# A Nanobody Paratope Against an SCP2 Domain, Side Chain by Side Chain

The target is an SCP2 domain-containing protein from unclassified Chloroflexota, and the binder is a nanobody. The site poses a mixed chemical problem. Helical residues L125, F135, M121, M139 and V142 offer greasy surface, while R127 and R140 bring positive charge and Q122 and the loop around G116 and H119 bring polar groups. A binder must cover the first without leaving the others unanswered. No binding was measured: the structures and the effects described here all come from a structure prediction model.

Target: MLRAVVSLSIDYLGKLCKGFDLAEEKMAKFPTPQWTQAFMDKLNHDAQYGEIARNWEGDIYLIIDPSGSLSSQVVMYFDLWHGKCRQAYVVDNLDAQKPAFTFKAPYDTMVRVMKGELHVMQALLTRKVHLEGNFTVLMRSVPVVLDFVRCAQEITDSIV

Starting nanobody: QVQLQESGGGLEQPGGSLRLSCATSGVALSRLYVGWYRQAPGKQRELVATFLGGDDIYYADFVEGRFTISRDNAKNTVYLQMNGLRPEDTAVYYCHALHIDRAYNTLDYYWGQGTQVTVSS

Folding the sequences together gives this model.
């Protein structure tokens, strides 16, 4: 693993290497099914997200429309509840769930958010990311939105 | 630092009108996303109206065309014109501003101290 190789000099400072596993945060290519699972794992194990989102109740769709290098729509479902993601998967049919919120944007817009080139709240306020759902609830919960995006950015290895 | 000062609240009769003002300072209004919230006793603070990017505007469903948000960037002031007032509009009205600093990829938000609107029942 590339990160484990990069950190070998730190281990040289007396850290015992006897059977120690060099655990890495799972990384994935956005927006693959592997990314969806890695993100669920991240949300469920990130202590900061768990605290910030502990009162959040609302499942979501992320709807990623074709643009740039993405040739077909990708829809992901996340069942977000009290600082946990109870299930997550790539959806084949939009009618499979009726989420509290739907966030929809072209792939290139989502990539800009993932790269930190476009702030997620600016994207929502300028409708570059289209929201369906209770806007008042969302605006009360800005820290939850920011931390959800932080978690996504931290597990993203590359972009398709 | 952004500062917000609301004014224009008061007591009105049903069907009456009030115009609320939010004077902004610290950052030019053109760089802020400014809106109005309200909070009745024992209720959660709820969005009334807010500017989005450009001249786009969001109104909550309960506004029902009775309120109009506007701004004067030269005066750094946002307004809420409230017509057709009803007793259920009784609340403290707060100005709220978002400032997104793209150089540091940060978001700051600010609340005014509020102005009371009371509509007699």

Residues are numbered sequentially along each chain, not by an antibody scheme. In the starting model, the nanobody's Y33, L52 and Y58 cover L125 and F135 on the target, D56 pairs with R127, and I100 and L107 of CDR3 lie against H119 and M121. Each mutant below is compared with the best design so far, which changes only when a mutant ranks better.

1. The first mutant carried L52R, in CDR2. It ranked worse than the starting design, which therefore stayed the best design so far. L52 had rested against the target's L125 and F135, whereas the model could not place R52 with confidence. A likely reason is that a charged side chain had taken the place of a greasy one on a largely apolar patch.

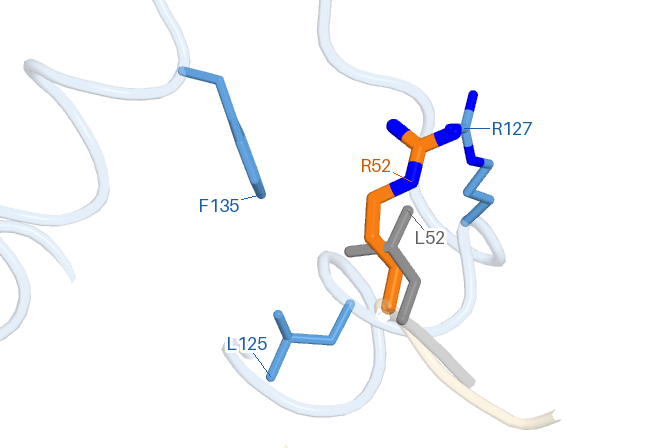
L52R laid onto the earlier design's pose, with the old side chain in gray, the new one in orange and the target's L125, R127 and F135 in blue. Dashes in these pictures mark polar contacts in a single prediction; the discussion ignores those that don't recur across predictions.

2. The next mutant paired Y58H in CDR2 with Y109E in CDR3. It ranked better and became the best design so far. H58 still lay against the target's F135, as Y58 had, so an aromatic ring was kept there. Y109 had only grazed P143, and E109 made no lasting contact. Elsewhere, the binder's N105 gained contact with H119, while Q44 lost its hydrogen bond to R140. These shifts do not clearly explain the gain, nor do they show which replacement produced it.

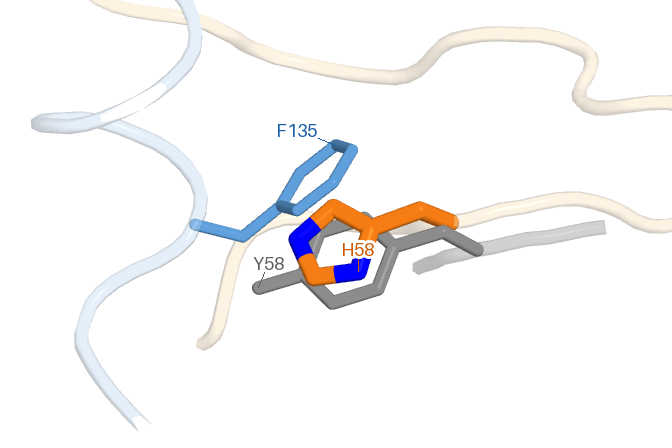
Y58H beside the target's F135.

3. Y33L in CDR1 and N105G in CDR3 were combined in this mutant, which was predicted to impair binding severely; the best design so far was kept. Y33 had covered the target's L125, and N105 had touched G116 and H119 while its side chain hydrogen-bonded to their backbone. Neither new residue was placed confidently. Glycine has no side chain with which to replace the asparagine's contacts, but the loss of the tyrosine ring may matter as much.

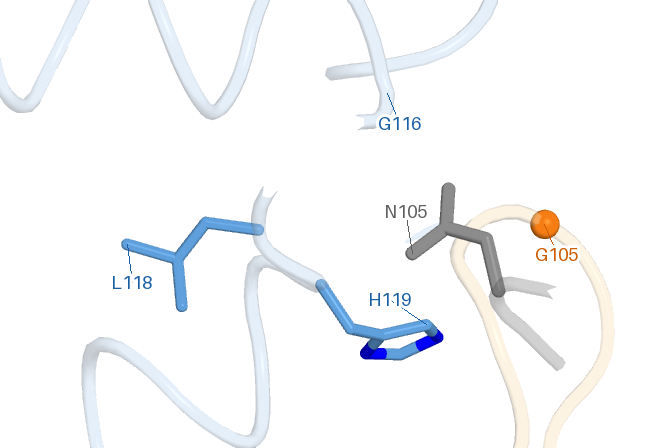
N105G laid onto the earlier design's pose, near the target's G116, L118 and H119.

4. Here Y33K was the only replacement. It was predicted to be strongly deleterious, and the best design so far did not change. The tyrosine had lain on the target's L125; the lysine had no reliable position. Lysine offers a charge where the tyrosine offered an aromatic surface, which probably suits a leucine poorly.

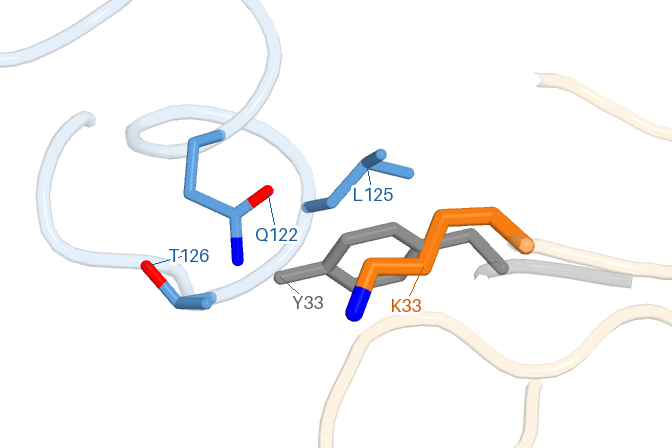
Y33K near the target's Q122, L125 and T126.

5. This mutant joined L52F in CDR2 to L107Y in CDR3. It ranked far worse and was not carried forward. L52 had covered the target's L125 and F135, and L107 had covered H119, M121 and V142; both replacements lost any confident placement. Each new side chain is greasy enough in principle but larger than leucine, so crowding is a possible cause. The pair does not reveal which position was at fault.

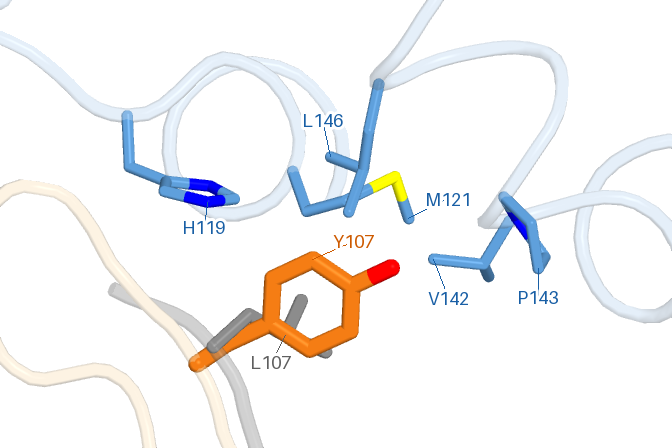
L107Y laid onto the earlier design's pose, near the target's H119, M121, V142, P143 and L146.

6. D56E, a single replacement in CDR2, was predicted to destabilize the complex strongly, leaving the best design so far in place. Yet the acid's salt bridge with the target's R127 survived, and E56 even lay more closely against that arginine. The contacts therefore do not account for the drop. The glutamate's extra length may be unwelcome, but this is only a guess.

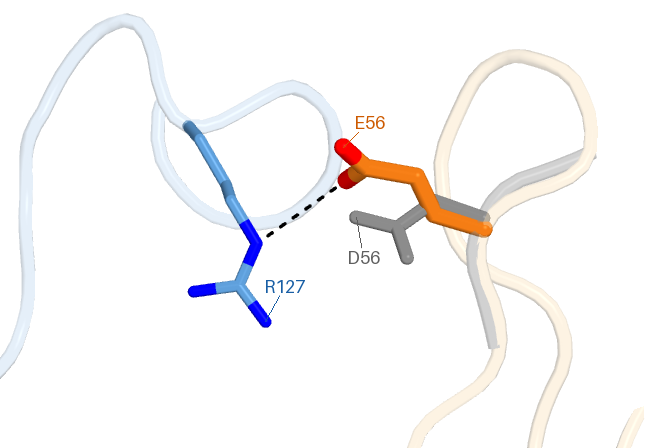
D56E facing the target's R127.

7. I100W and R102L, both in CDR3, were made together. The mutant ranked far worse, and the best design so far stood. I100 had nestled against the target's H119, M121 and Q122, and R102 had lain along Q122; the model was unsure of both new side chains. Tryptophan is much bulkier than isoleucine and may not fit the same space, though the simultaneous loss of the arginine prevents a firm assignment.

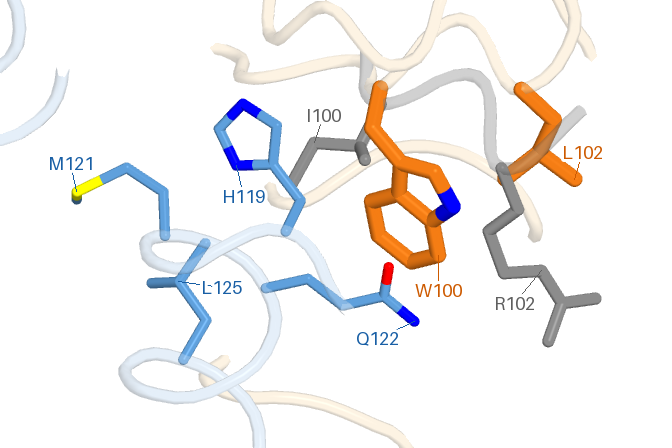
I100W and R102L near the target's H119, M121, Q122 and L125.

8. L52R was made again, this time on the design already carrying Y58H and Y109E. It was predicted to improve binding greatly and became the best design so far. L52 had only greasy contacts with the target's L125 and F135. R52 kept those, reached R127, and hydrogen-bonded through its side chain to the backbone of L124 and L125. The new bonds plausibly outweigh two costs: a like charge close to R127 and the loss of G53's backbone bond to L125. The same replacement had failed in the starting design, so its value appears to depend on its surroundings, for reasons the contacts leave open.

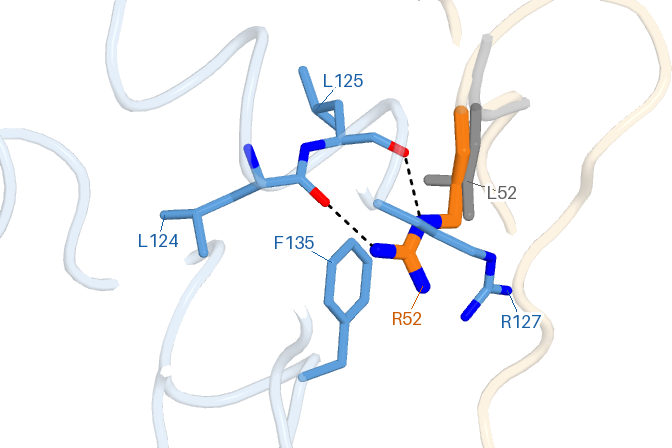
L52R near the target's L124, L125, R127 and F135.

9. Y104L and N105S, neighbors in CDR3, made up this mutant. It ranked far worse, so the design with R52 remained the best. Residue 104 had no lasting contact with the target before or after. N105 had touched G116 and H119 and hydrogen-bonded to the backbone of H119; S105 kept only a hydrogen bond to the backbone of G116. The shorter serine probably covers less of the loop. The binder's L47 also lost contact with T136, and the share owed to Y104L is unknown.

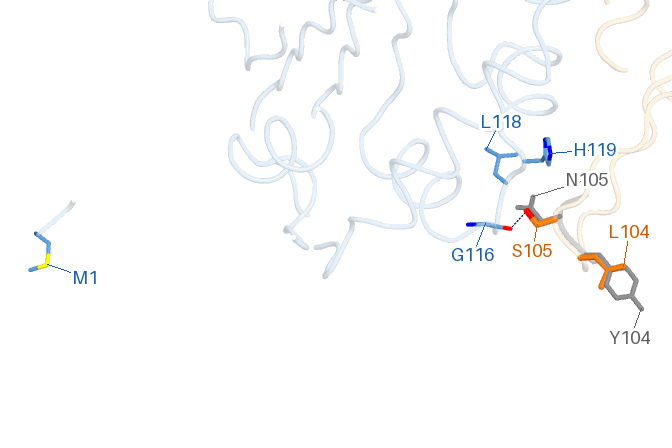
Y104L and N105S near the target's M1, G116, L118 and H119.

10. In this mutant, R52I in CDR2 accompanied R102D in CDR3. The pair was predicted to be highly damaging, and the best design so far was retained. R52 had bonded to the backbone of the target's L124 and L125 and lain over L125, R127 and F135, while R102 had rested on Q122. Neither replacement was confidently placed. An isoleucine side chain cannot form hydrogen bonds, which may explain part of the loss; R102D may explain the rest.

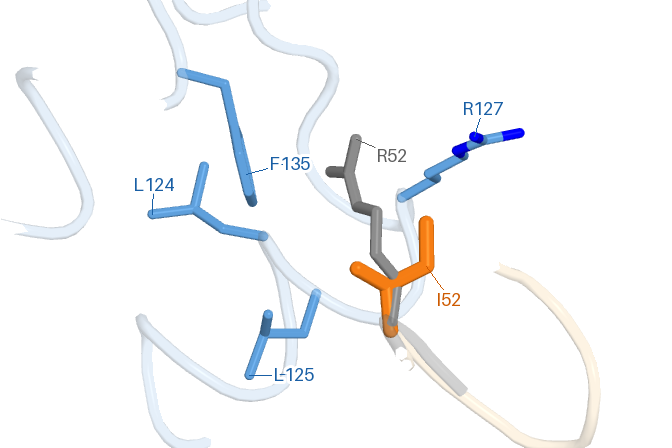
R52I near the target's L124, L125, R127 and F135.

11. L107G, made alone in CDR3, ranked worse than the best design so far, which was kept. L107 had covered the target's H119, M121 and V142. G107 kept only a hydrogen bond from its own backbone to H119. Other binder residues partly filled in: Y37 bonded to the backbone of M139, L98 reached M121 and E109 reached V142, although N105 lost contact with H119. The missing greasy side chain is the likeliest cause.

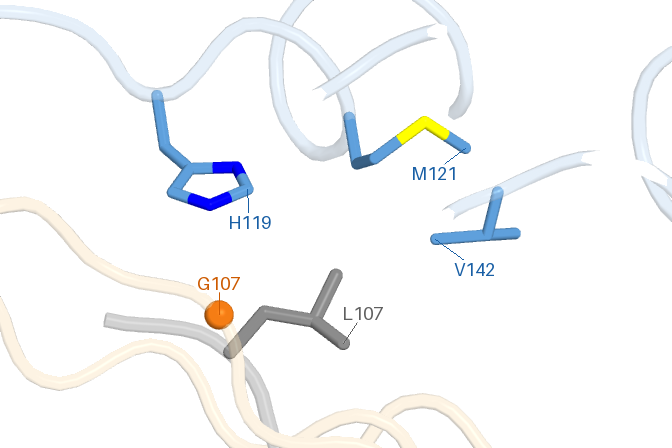
L107G near the target's H119, M121 and V142.

12. Y33F in CDR1 came with D56A in CDR2. The pair was predicted to be essentially neutral, and the best design so far was left unchanged. Y33 had hydrogen-bonded to the target's Q122 and covered L125 and T126; F33 lost the bond but lay against all three residues. D56 had formed a salt bridge with R127, which A56 scarcely touched. The retained aromatic ring may have preserved most of what mattered at position 33, and the salt bridge appears dispensable, at least in this pairing.

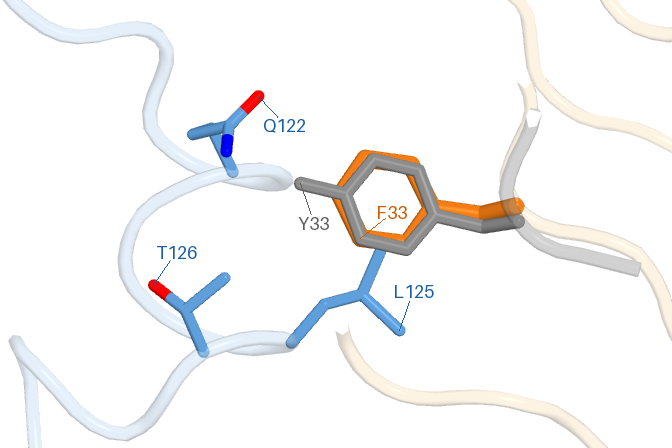
Y33F near the target's Q122, L125 and T126.

13. D56S was combined with L98P, at the start of CDR3. This mutant was predicted to impair binding severely and was set aside. D56 had paired with the target's R127, and L98 had made only slight contact with L125 and M139; neither new residue had a dependable position. Serine carries no charge to pair with the arginine, but the preceding mutant tolerated that loss. Suspicion therefore falls on L98P, without proof.

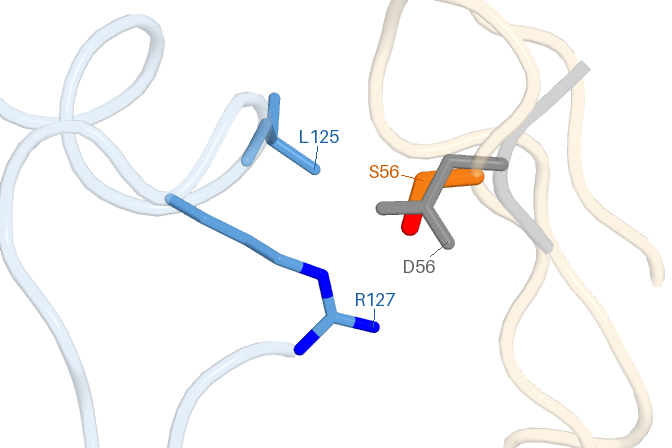
D56S laid onto the earlier design's pose, near the target's L125 and R127.

14. Y104D and T106I, both in CDR3, were introduced together. The mutant ranked worse, and the best design so far carried on. Residue 104 again had no lasting contact in either form, and T106 had merely brushed the target's H119, a touch that I106 lost. So little changed at the interface that the contacts do not explain the result.

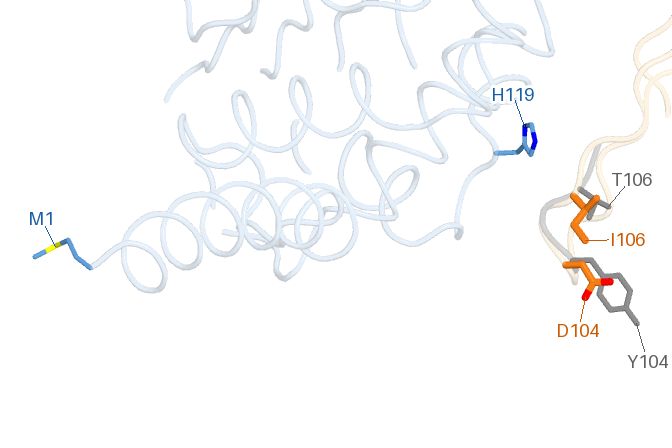
Y104D and T106I near the target's M1 and H119.

15. T50D in CDR2 and A103L in CDR3 formed the next pair. It was predicted to be strongly deleterious, and the best design so far remained. T50 had made marginal contact with the target's F135, and A103 none that lasted; both replacements were poorly resolved in the model. A negative charge near the aromatic F135 is a plausible problem, but A103L cannot be cleared.

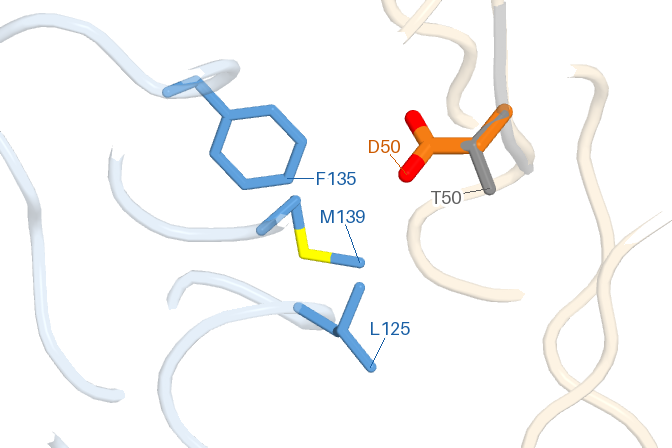
T50D laid onto the earlier design's pose, near the target's L125, F135 and M139.

16. D56E returned alongside I100S in CDR3. The mutant ranked far worse, with no change to the best design so far. E56 again kept the salt bridge with the target's R127. I100 had covered H119, M121 and Q122, whereas S100 offered only a hydrogen bond to Q122. Y33 gained contact with Q122, but L107 lost V142. Small, polar serine probably gives up greasy contact, though D56E had already done badly alone.

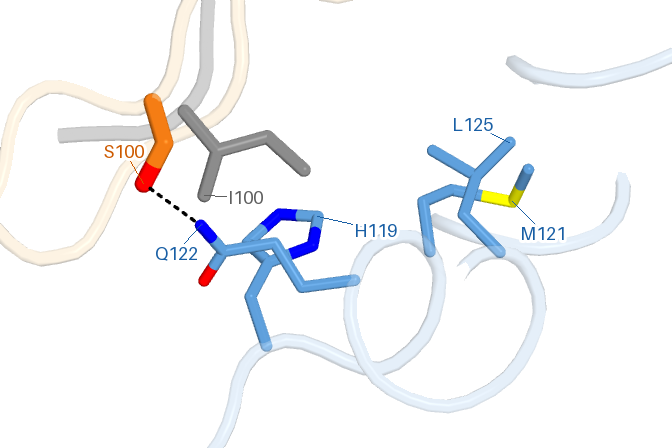
I100S near the target's H119, M121, Q122 and L125.

17. The last mutant joined Y33H in CDR1 to N105Q in CDR3. It was predicted to destabilize the complex strongly, and it did not replace the best design so far. H33 kept the hydrogen bond to the target's Q122 and the contact with L125 but lost T126. Q105 still touched H119, but lost both G116 and the hydrogen bond to the backbone of H119. Histidine's smaller, more polar ring may cover the patch less well, and the longer glutamine seems a poor substitute for asparagine; the two effects cannot be separated.

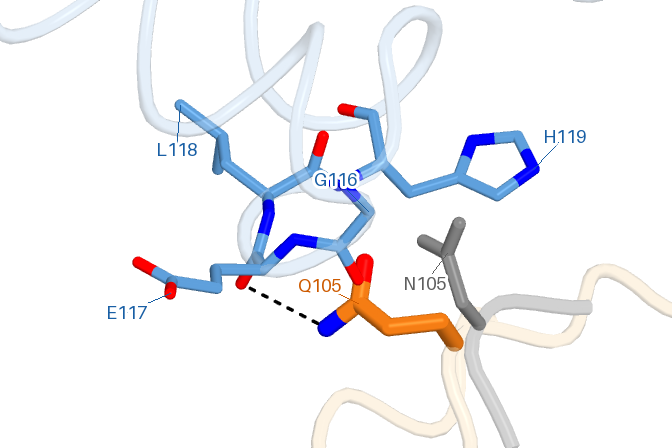
N105Q near the target's G116, E117, L118 and H119.

The overall best is thus the mutant that added L52R to Y58H/Y109E. It ranked far better than the starting design, with a confidently predicted interface.

Final nanobody, L52R/Y58H/Y109E: QVQLQESGGGLEQPGGSLRLSCATSGVALSRLYVGWYRQAPGKQRELVATFRGGDDIHYADFVEGRFTISRDNAKNTVYLQMNGLRPEDTAVYYCHALHIDRAYNTLDEYWGQGTQVTVSS

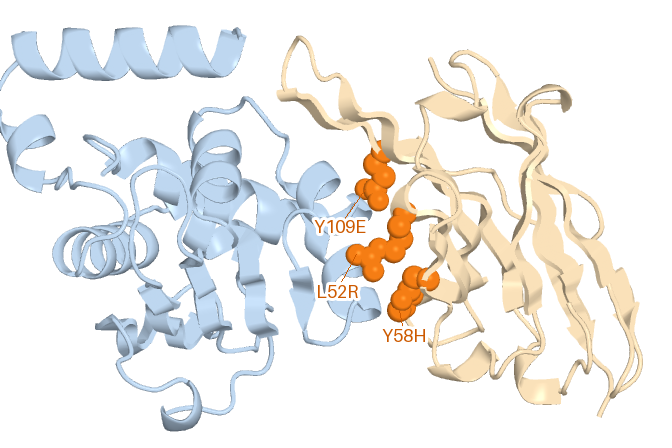
The whole final complex, with the target in pale blue, the nanobody in pale orange and the side chains that differ from the start as orange spheres.

What this target wants, as far as the predictions show, is a greasy core edged with well-aimed polar contacts. At position 33 they favor a large aromatic ring: phenylalanine was tolerated beside D56A, lysine alone was strongly disfavored, and leucine and histidine failed in company with other changes. At position 52 they favor arginine, which can cover L125 and F135 while bonding to the backbone of L124 and L125, but only once Y58H/Y109E is in place. Histidine at 58 keeps a ring on F135, though its own contribution was never separated from that of Y109E.

In CDR3, the predictions favor leucine at 107, where glycine alone was worse, and probably a mid-sized greasy residue such as isoleucine at 100, where both tryptophan and serine failed in pairs. Asparagine at 105 looks well matched to the G116 and H119 loop, since glycine, serine and glutamine all came with large losses, though never alone. R102, lying on Q122, is best left as it is, on similarly mixed evidence.

Position 56 carries a warning. Its salt bridge with R127 looks attractive, yet glutamate preserved it and ranked far worse, while alanine lost it without clear harm beside Y33F. A visible contact is not always a valuable one. The predictions also advise against a lysine at 33 and, more tentatively, against oversized side chains at 100 and 107, an acid at 50 and a proline at 98.